The target is a 3'-5' exonuclease from Bacillota, or possibly one domain of it.

Target sequence: MKCRICGSPIDNTNLNRCVRFPICPGFIDEITLTVHSIKEYVIFDLETTGFNKKEDRIIEIGAIKIKNDRIIDSFSTLCSPIKNGKQMYISAKITELTGIKNADLINRIPENEAVKNFMNWLGESKISVAHNGLKFDIPFLKEACKRSNVEFKFTHILDTMLLSKALNYVNNGNIPNNKQETLARYFGIKYGAHRAINDCEALYQIFRMIKDDAVNINFSLKKI

We start from a 63-residue minibinder: QLNVKMSPETKALYDELTAGMSPEEQEEFEEYINEFVENRYPGLPVDDEELRAVVSNFKDDQQ

Predicted starting complex, target first:
């Protein structure tokens, strides 16, 4: 079996991922869910104190639940980033990008309660959509659930960055990169909001446009 | 491509992971890092702590 992206072997012992994972995000999905077959899914986004999934903490979870191409519910929470009993602080860089100030993160619910509430809110919805979520949001959320003793309930992800790559927007010269902001600008979608729920709403609009371009491909979701 | 002055800790991790990489593999690894950081924080430079975090995640994912 060979990776559809780079032609390298598939590692059946590592979730059927390309042997070059995480550099190459290719995989073979044993359960065939495609971009065109999913009727209900959750777009989500995390804001965090940093990129280290084990050392950093979630500060905001935003999500929207989609059913039959309609937003039917939303979830939004801030949480206090506590590590070893001590309040963590975000950098000025993160405040500039998110609009979240350290003062906003004092005396909020803790991360363990936030992820418990998020997993409970999912209900029967087990399919996630996130931009670069296979590399960032999913592993980060898994680590948070693990340290919180909360069952991680997503079963699949559609990574919109991977879908954008599969459609060759960069290679065709349409856009310079596959970043969410770049796709928003390309499709004429407003993208200047800094909060997780607003990023989810922008990604919903981007995803609808990308699906129209994907009518001739069977992009498979990744089992997680 | 990466324009980061690495601390000794970060450089040690980076060198460990890249020692066996071909030039093509190293270019792809640098793109992986850029996608990780610049997608989350567009238009801001990657700093040492961010680079170390991404490299640490990558090492963990290989295990």
């Amino acid at each position: 079996m060979k990776c559809r992206i780079c032609g390298s072997p598939i590692d059946n012992t590592n979730l059927n991922r390309c042997v070059r994972f995480p550099i190459c995000p290719g995989f073979i999905d044993e359960i065939t869910l495609t971009v065109h077959s999913i009727k209900e899914y959750v777009i989500f986004d995390l804001e965090t104190t940093g990129f280290n999934k084990k050392e950093d903490r979630i500060i905001e979870i935003g999500a929207i639940k989609i059913k039959n191409d309609r937003i039917i519910d939303s979830f939004s929470t801030l949480c206090s980033p506590i590590k070893n009993g001590k309040q963590m602080y975000i950098s000025a860089k993160i405040t500039e990008l998110t609009g979240i100030k350290n003062a906003d993160l004092i005396n909020r619910i803790p991360e363990n309660e936030a992820v418990k509430n998020f997993m409970n809110w999912l209900g029967e919805s087990k399919i996630s959509v996130a931009h670069n979520g296979l590399k960032f949001d999913i592993p980060f959320l898994k680590e948070a659930c693990k340290r919180s003793n909360v069952e991680f309930k997503f079963t699949h992800i559609l990574d919109t960055m991977l879908l954008s790559k599969a459609l060759n927007y960069v290679n065709n010269g349409n856009i310079p990169n596959n970043k969410q902001e770049t796709l928003a600008r390309y499709f004429g979608i407003k993208y200047g909001a800094h909060r997780a729920i607003n990023d989810c709403e922008a990604l919903y609009q981007i995803f609808r446009m990308i699906k129209d371009d994907a009518v001739n491909i069977n992009f498979s979701l990744k089992k997680i | 491509q990466l324009n980061v002055k690495m601390s000794p800790e970060t450089k040690a991790l980076y060198d460990e992971l890249t020692a066996g990489m071909s030039p093509e593999e190293q270019e792809e690894f640098e793109e992986y890092i850029n996608e990780f950081v610049e997608n989350r924080y567009p238009g801001l430079p990657v700093d040492d702590e961010e680079l170390r975090a991404v490299v640490s995640n990558f090492k963990d994912d290989q295990q």

The site on the target combines hydrophobic side chains, including F51, L97 and F136, with acidic residues and many lysines. The binder meets it with helix 2, helix 3 and the loop between them. All structures and binding effects here are computed, so experiments might show something different.

## Design 1: D60→L

Q: In binder helix 3, D60 forms a salt bridge with target K54. Does D60→L weaken or strengthen binding?

A: The prediction is that it weakens binding. The binder cannot be placed reliably, so its new contacts are unknown, but losing the charge that pairs with K54 is a likely cause.

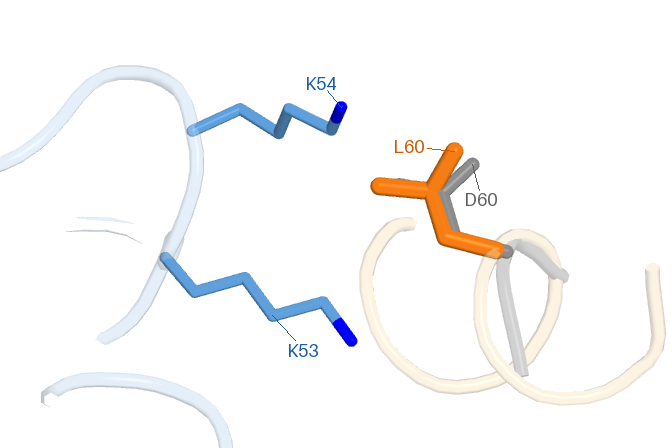
D60→L beside target K53 and K54, with the old side chain gray, the new one orange and target residues blue. Only one of the repeated predictions is pictured each time, with dashes for its possible hydrogen bonds; the description keeps to bonds found in a majority of the models.

## Design 2: E28→D/E38→H

Q: In binder helix 2, E28 has no lasting target contact, while E38 rests against target K179. Should we expect E28→D/E38→H to leave binding intact, or change it?

A: Expect it to stay about intact, so the start remains the running best. H38 still meets K179. Binder E35 loses its salt bridge to target K135, apparently at little cost.

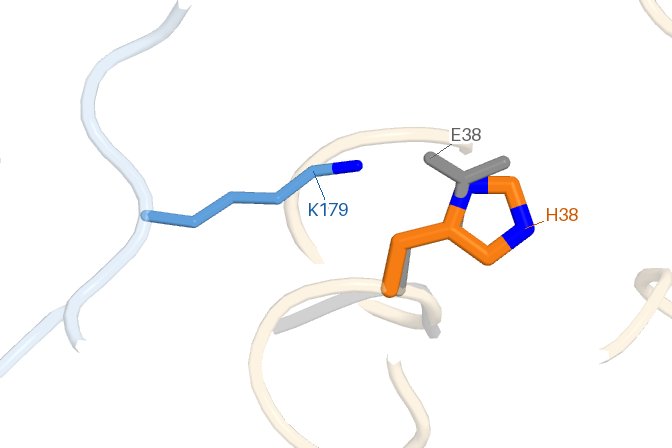
E38→H beside target K179.

## Design 3: E35→T

Q: Binder E35, in helix 2, pairs with target K135 and K165 and lies against M161. What does E35→T mean for target engagement?

A: Probably much weaker engagement, with no dependable bound structure predicted. Threonine is short and neutral, and presumably cannot replace an acid reaching toward lysines.

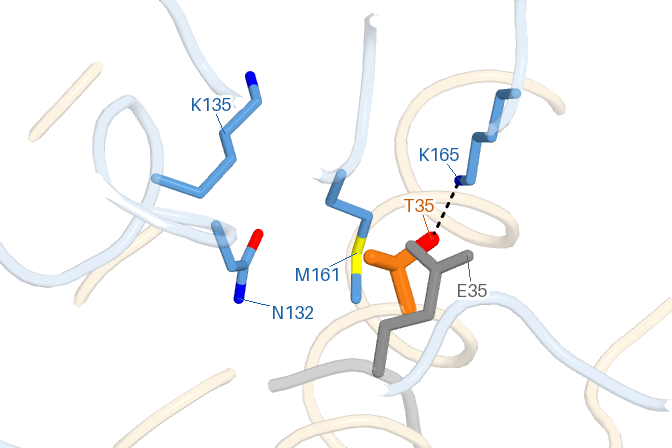
E35→T among target N132, K135, M161 and K165.

## Design 4: A53→I

Q: Binder A53, in helix 3, nestles against target F51 and N52. We need a binder at least as good as the running best. Does A53→I clear that bar?

A: No, its predicted binding falls short. Its placement is uncertain, but a bulky, branched side chain may not fit where alanine does.

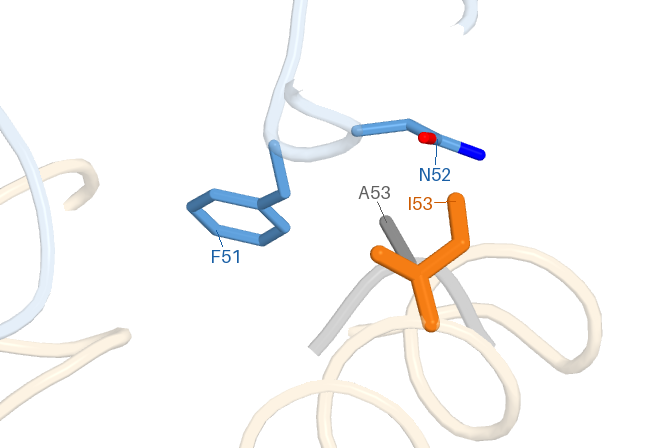
A53→I beside target F51 and N52.

## Design 5: N34→S/L44→M

Q: Binder N34, in helix 2, makes no consistent target contact, and L44, in the loop, touches target K93 and L97. Does N34→S/L44→M weaken or strengthen binding?

A: Neither; predicted binding is steady, and the swaps are not kept. M44 retains leucine's contacts and adds target E96, while binder R40 loses its salt bridge to target D45. Methionine seems a fair substitute.

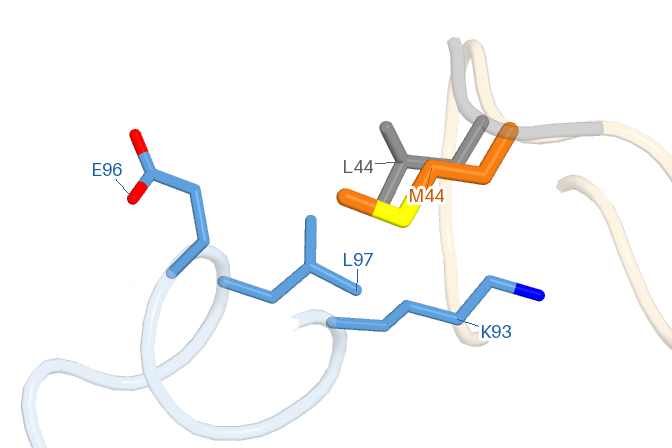
L44→M beside target K93, E96 and L97.

## Design 6: E35→F

Q: Return to binder E35, which touches target M161 while pairing with K135 and K165. Should we expect E35→F to leave binding intact, or change it?

A: Expect a large change for the worse. No trustworthy complex emerges. A ring could in principle lie against methionine, but that apparently cannot make up for the missing charge.

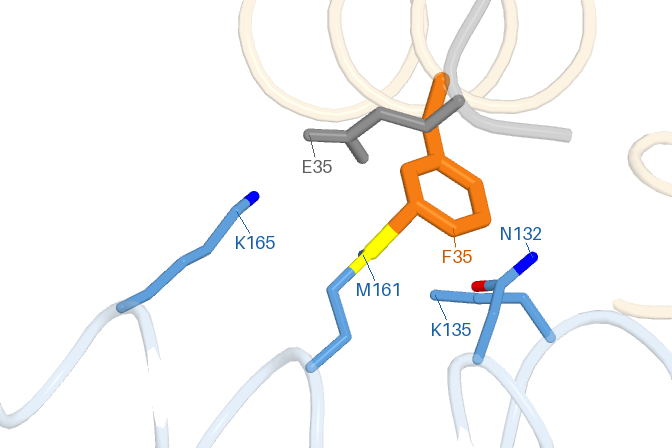
E35→F among target N132, K135, M161 and K165.

## Design 7: L44→Y

Q: Binder L44 leans on K93 and L97 of a target helix. What follows for engagement from L44→Y?

A: Stronger engagement is predicted, making this the running best. Y44 keeps those contacts and adds packing and a hydrogen bond with target E96. Elsewhere, binder E31 and D60 gain salt bridges to target K165 and K53, respectively. The broad ring may cover the helix better, though those other gains could contribute.

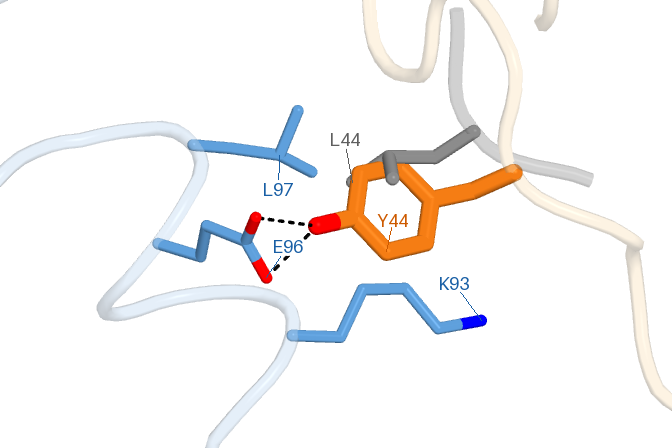
L44→Y beside target K93, E96 and L97.

## Design 8: F36→Q

Q: Binder F36, in helix 2, sits against target F51, K135 and F136. Does F36→Q at least match the running best?

A: Yes, it surpasses it in predicted binding, and Q36 is carried forward with Y44. Glutamine gives up F51, still touches F136 and hydrogen-bonds to the K135 backbone. This spot may suit a polar group despite its aromatic neighbours.

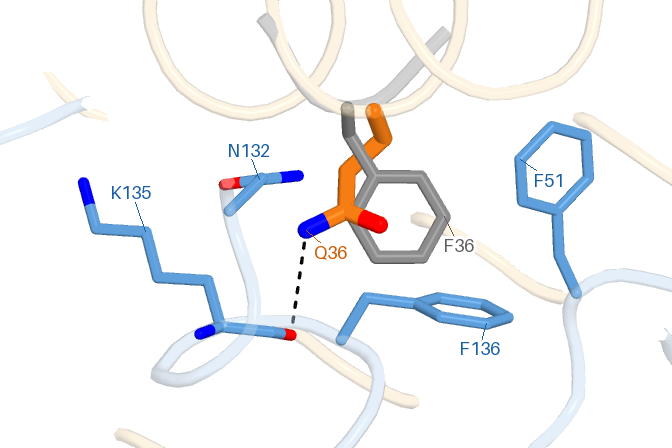
F36→Q among target F51, N132, K135 and F136.

## Design 9: E35→K

Q: Binder E35 still meets target K135, M161 and K165. Does E35→K weaken or strengthen binding?

A: It greatly weakens predicted binding, leaving no credible bound arrangement. A positive charge probably repels the target lysines. Together with threonine and phenylalanine, this points to a need for an acid here.

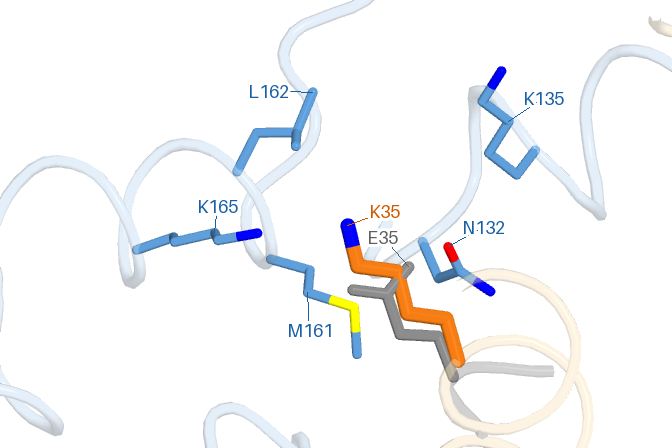
E35→K among target N132, K135, M161, L162 and K165.

## Design 10: A53→T

Q: Binder A53 lies against target F51 and N52. Should we expect A53→T to preserve binding, or change it?

A: Expect it to change much for the worse. T53 keeps both neighbours, but binder Q36 trades target K135 and F136 for N132, and binder E35 loses its bridge to K135. Branching may shift the binder, though these contacts do not explain so large a drop.

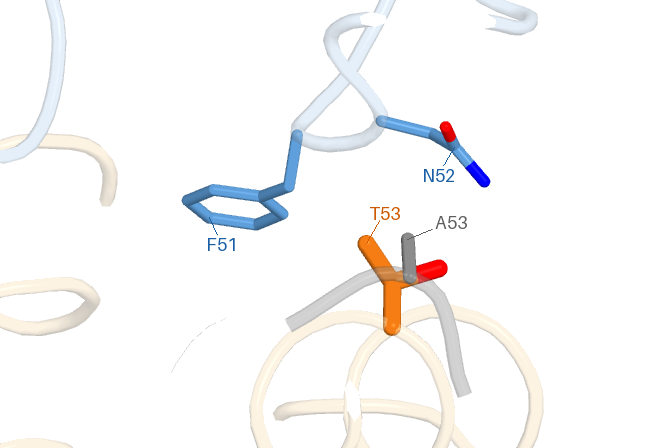
A53→T beside target F51 and N52.

## Design 11: Y32→F/D61→E

Q: Binder Y32, in helix 2, touches target K135, and D61, in helix 3, pairs with target K53. How does Y32→F/D61→E affect engagement?

A: Little change is predicted, and the running best stands. F32 and E61 keep the same partners, probably because the ring and the negative charge both survive.

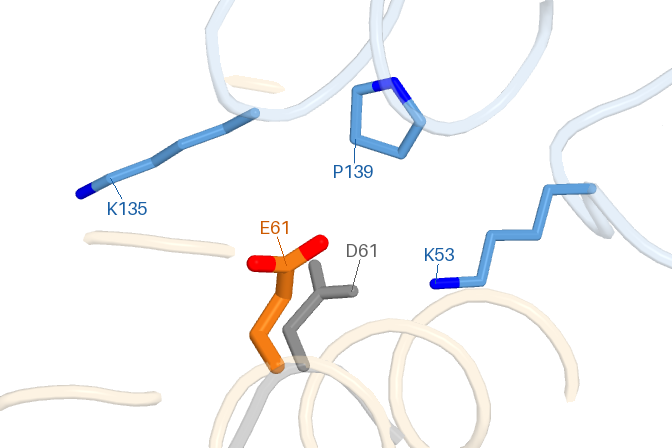
D61→E with target K53, K135 and P139.

## Design 12: Y44→M

Q: Binder Y44 covers target K93 and L97 and hydrogen-bonds to E96. Is the Y44→M design at least as good as the running best?

A: Yes, it roughly matches it in predicted binding, though Y44 stays. M44 touches the same residues without the hydrogen bond, suggesting that bond is dispensable. Methionine has now tied with both leucine and tyrosine, in different backgrounds, so their order deserves caution.

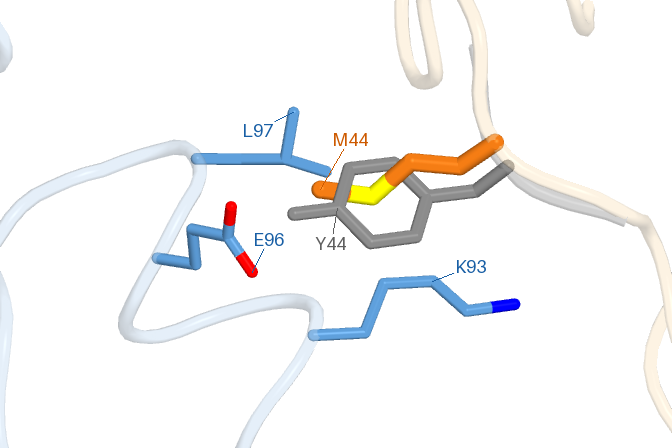
Y44→M beside target K93, E96 and L97.

## Design 13: Q36→F/Y44→A

Q: Binder Q36 meets target F136 and the K135 backbone, while Y44 engages target K93, E96 and L97. Does Q36→F/Y44→A weaken or strengthen binding?

A: It sharply weakens modelled binding. F36 regains target F51 but lacks the backbone hydrogen bond, and A44 only grazes K93. Lost loop packing probably adds to the cost of undoing design 8, although the shares cannot be separated.

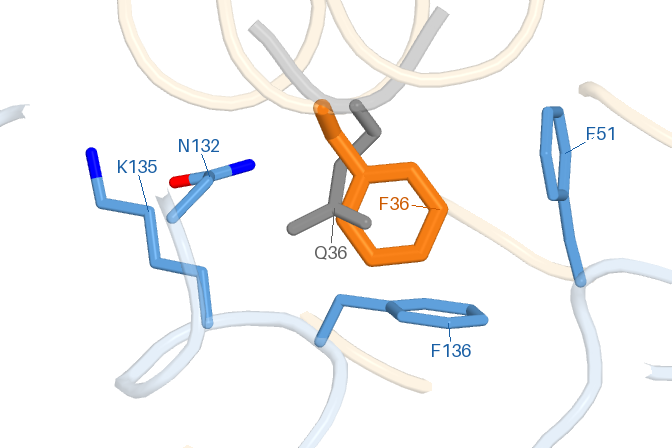
Q36→F among target F51, N132, K135 and F136.

## Design 14: N39→E/A53→H

Q: Binder N39, in helix 2, brushes target H131, N132, M161, K179 and Q180, and binder A53 contacts target F51 and N52. Should N39→E/A53→H leave binding intact, or change it?

A: Expect a change, far for the worse. E39 hydrogen-bonds to the Q180 backbone, H53 loses F51, and binder E35 and Q36 shift contacts as in design 10. That resemblance hints at crowding at binder position 53, but either swap could be responsible.

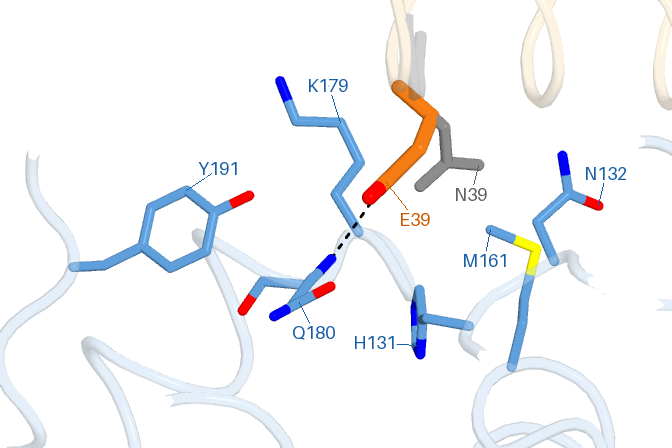
N39→E among target H131, N132, M161, K179, Q180 and Y191.

## Design 15: N39→H/Y44→D

Q: Binder N39 skims the target around H131 and N132, and Y44 spans target K93, E96 and L97. What is the consequence of N39→H/Y44→D for engagement?

A: Weaker engagement is predicted. H39 settles against H131 and N132 and hydrogen-bonds to the H131 backbone. D44 reaches only K93, however, and binder P42 loses L97. The loop's losses may outweigh any gain from histidine.

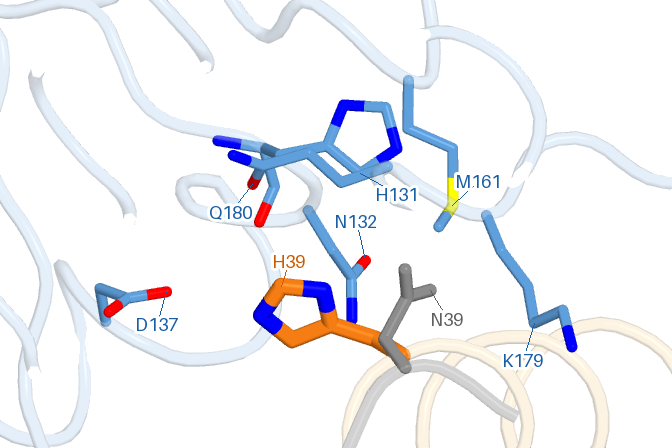
N39→H among target H131, N132, D137, M161, K179 and Q180.

## Design 16: V37→L

Q: Binder V37, in helix 2, now scarcely reaches target F51. Does V37→L clear the bar set by the running best?

A: No, its computed binding falls short. L37 does press against F51, but binder Y41 loses target I94 and binder P42 loses target L97. The larger side chain may gain its contact by displacing the loop.

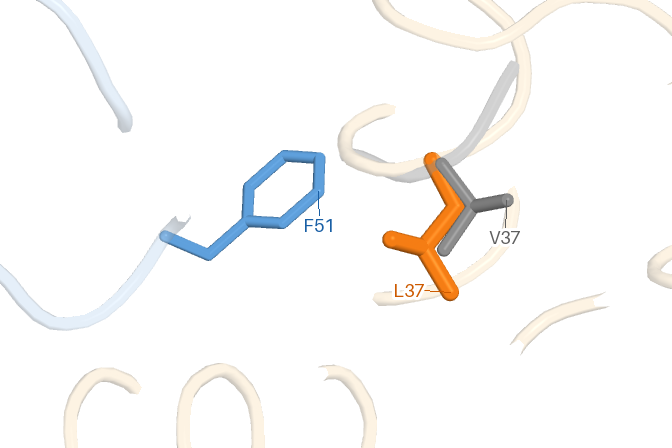
V37→L beside target F51.

## Design 17: A53→G/V54→L

Q: In binder helix 3, A53 touches target F51 and N52, and its neighbour V54 also meets F51. Does A53→G/V54→L weaken or strengthen binding?

A: It strengthens predicted binding and becomes the running best. G53 only skims N52, while L54 lies against F51. Binder Q36 and N39 engage target N132, and E38 forms a salt bridge with target K179. Binder E31 loses its bridge to target K165, and Y32 and E35 lose links to target K135. Moving bulk one position along may seat the helix better, but neither swap is tested alone.

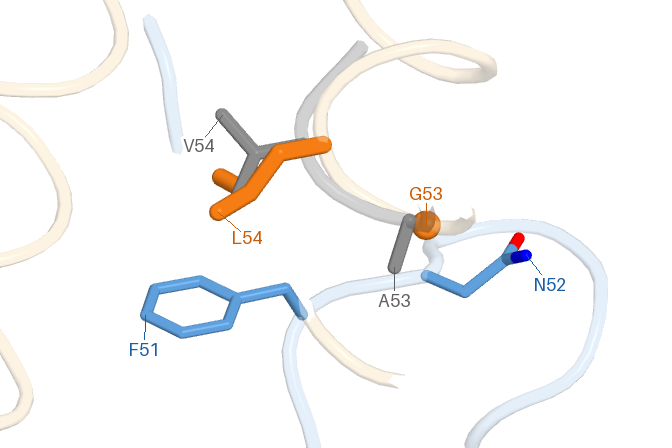
A53→G/V54→L beside target F51 and N52.

## Design 18: Y44→F

Q: Binder Y44 rests on target K93 and L97, with its hydroxyl bonded to E96. Should we expect Y44→F to leave binding intact, or change it?

A: Expect it to remain essentially intact, and Y44 is retained. F44 touches the same residues, suggesting that packing matters more than the hydroxyl. Binder E38 exchanges its salt bridge to target K179 for a hydrogen bond to N177.

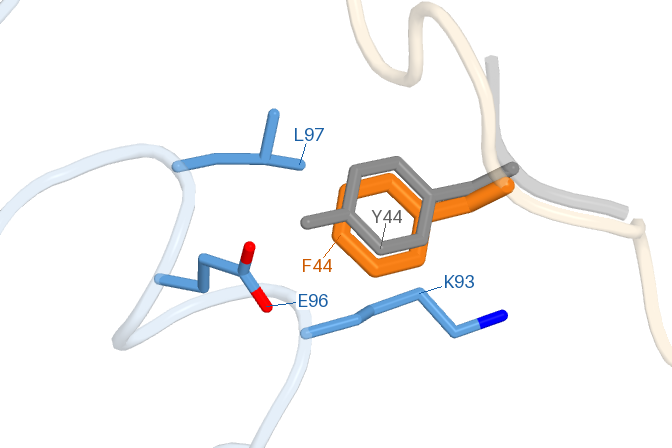
Y44→F beside target K93, E96 and L97.

## What the predictions favor

The best overall is design 17, which carries F36→Q/L44→Y/A53→G/V54→L. It is predicted to bind far better than the start, with a confidently modelled interface.

Final sequence: QLNVKMSPETKALYDELTAGMSPEEQEEFEEYINEQVENRYPGYPVDDEELRGLVSNFKDDQQ

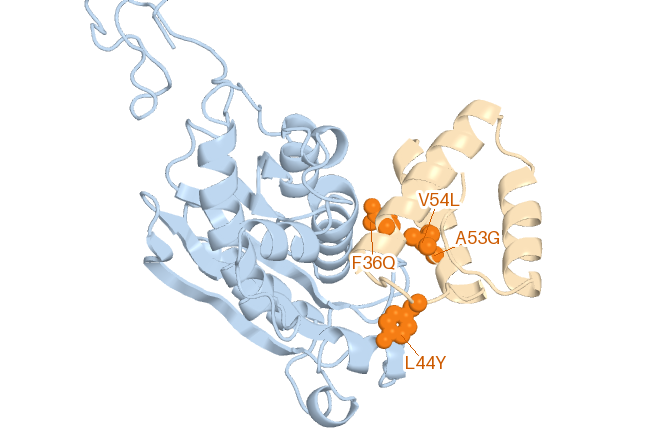
The final complex, with the target pale blue, the binder pale orange and side chains that differ from the start as orange spheres.

The predictions favor acids facing the target's lysines. Binder E35, paired with target K165, is the clearest case, followed by D60 near target K53 and K54. Either acid serves at binder position 61.

They also favor covering target F51, here with binder R40, Y41, E50 and L54, while R40 pairs with target E47 and N57 bonds to the target backbone. Of these, only position 54 is varied, so the others' importance is inferred from contacts. On the binder, position 36 does better with glutamine than phenylalanine, position 44 suits a large uncharged side chain lying over target K93 and L97, and glycine at 53 works well together with leucine at 54.

The swaps to avoid in the binder are those that remove the acid at 35 or 60, enlarge 53 beyond alanine or put leucine at 37. Short side chains at 44 also look unfavorable, though they appear only in paired swaps.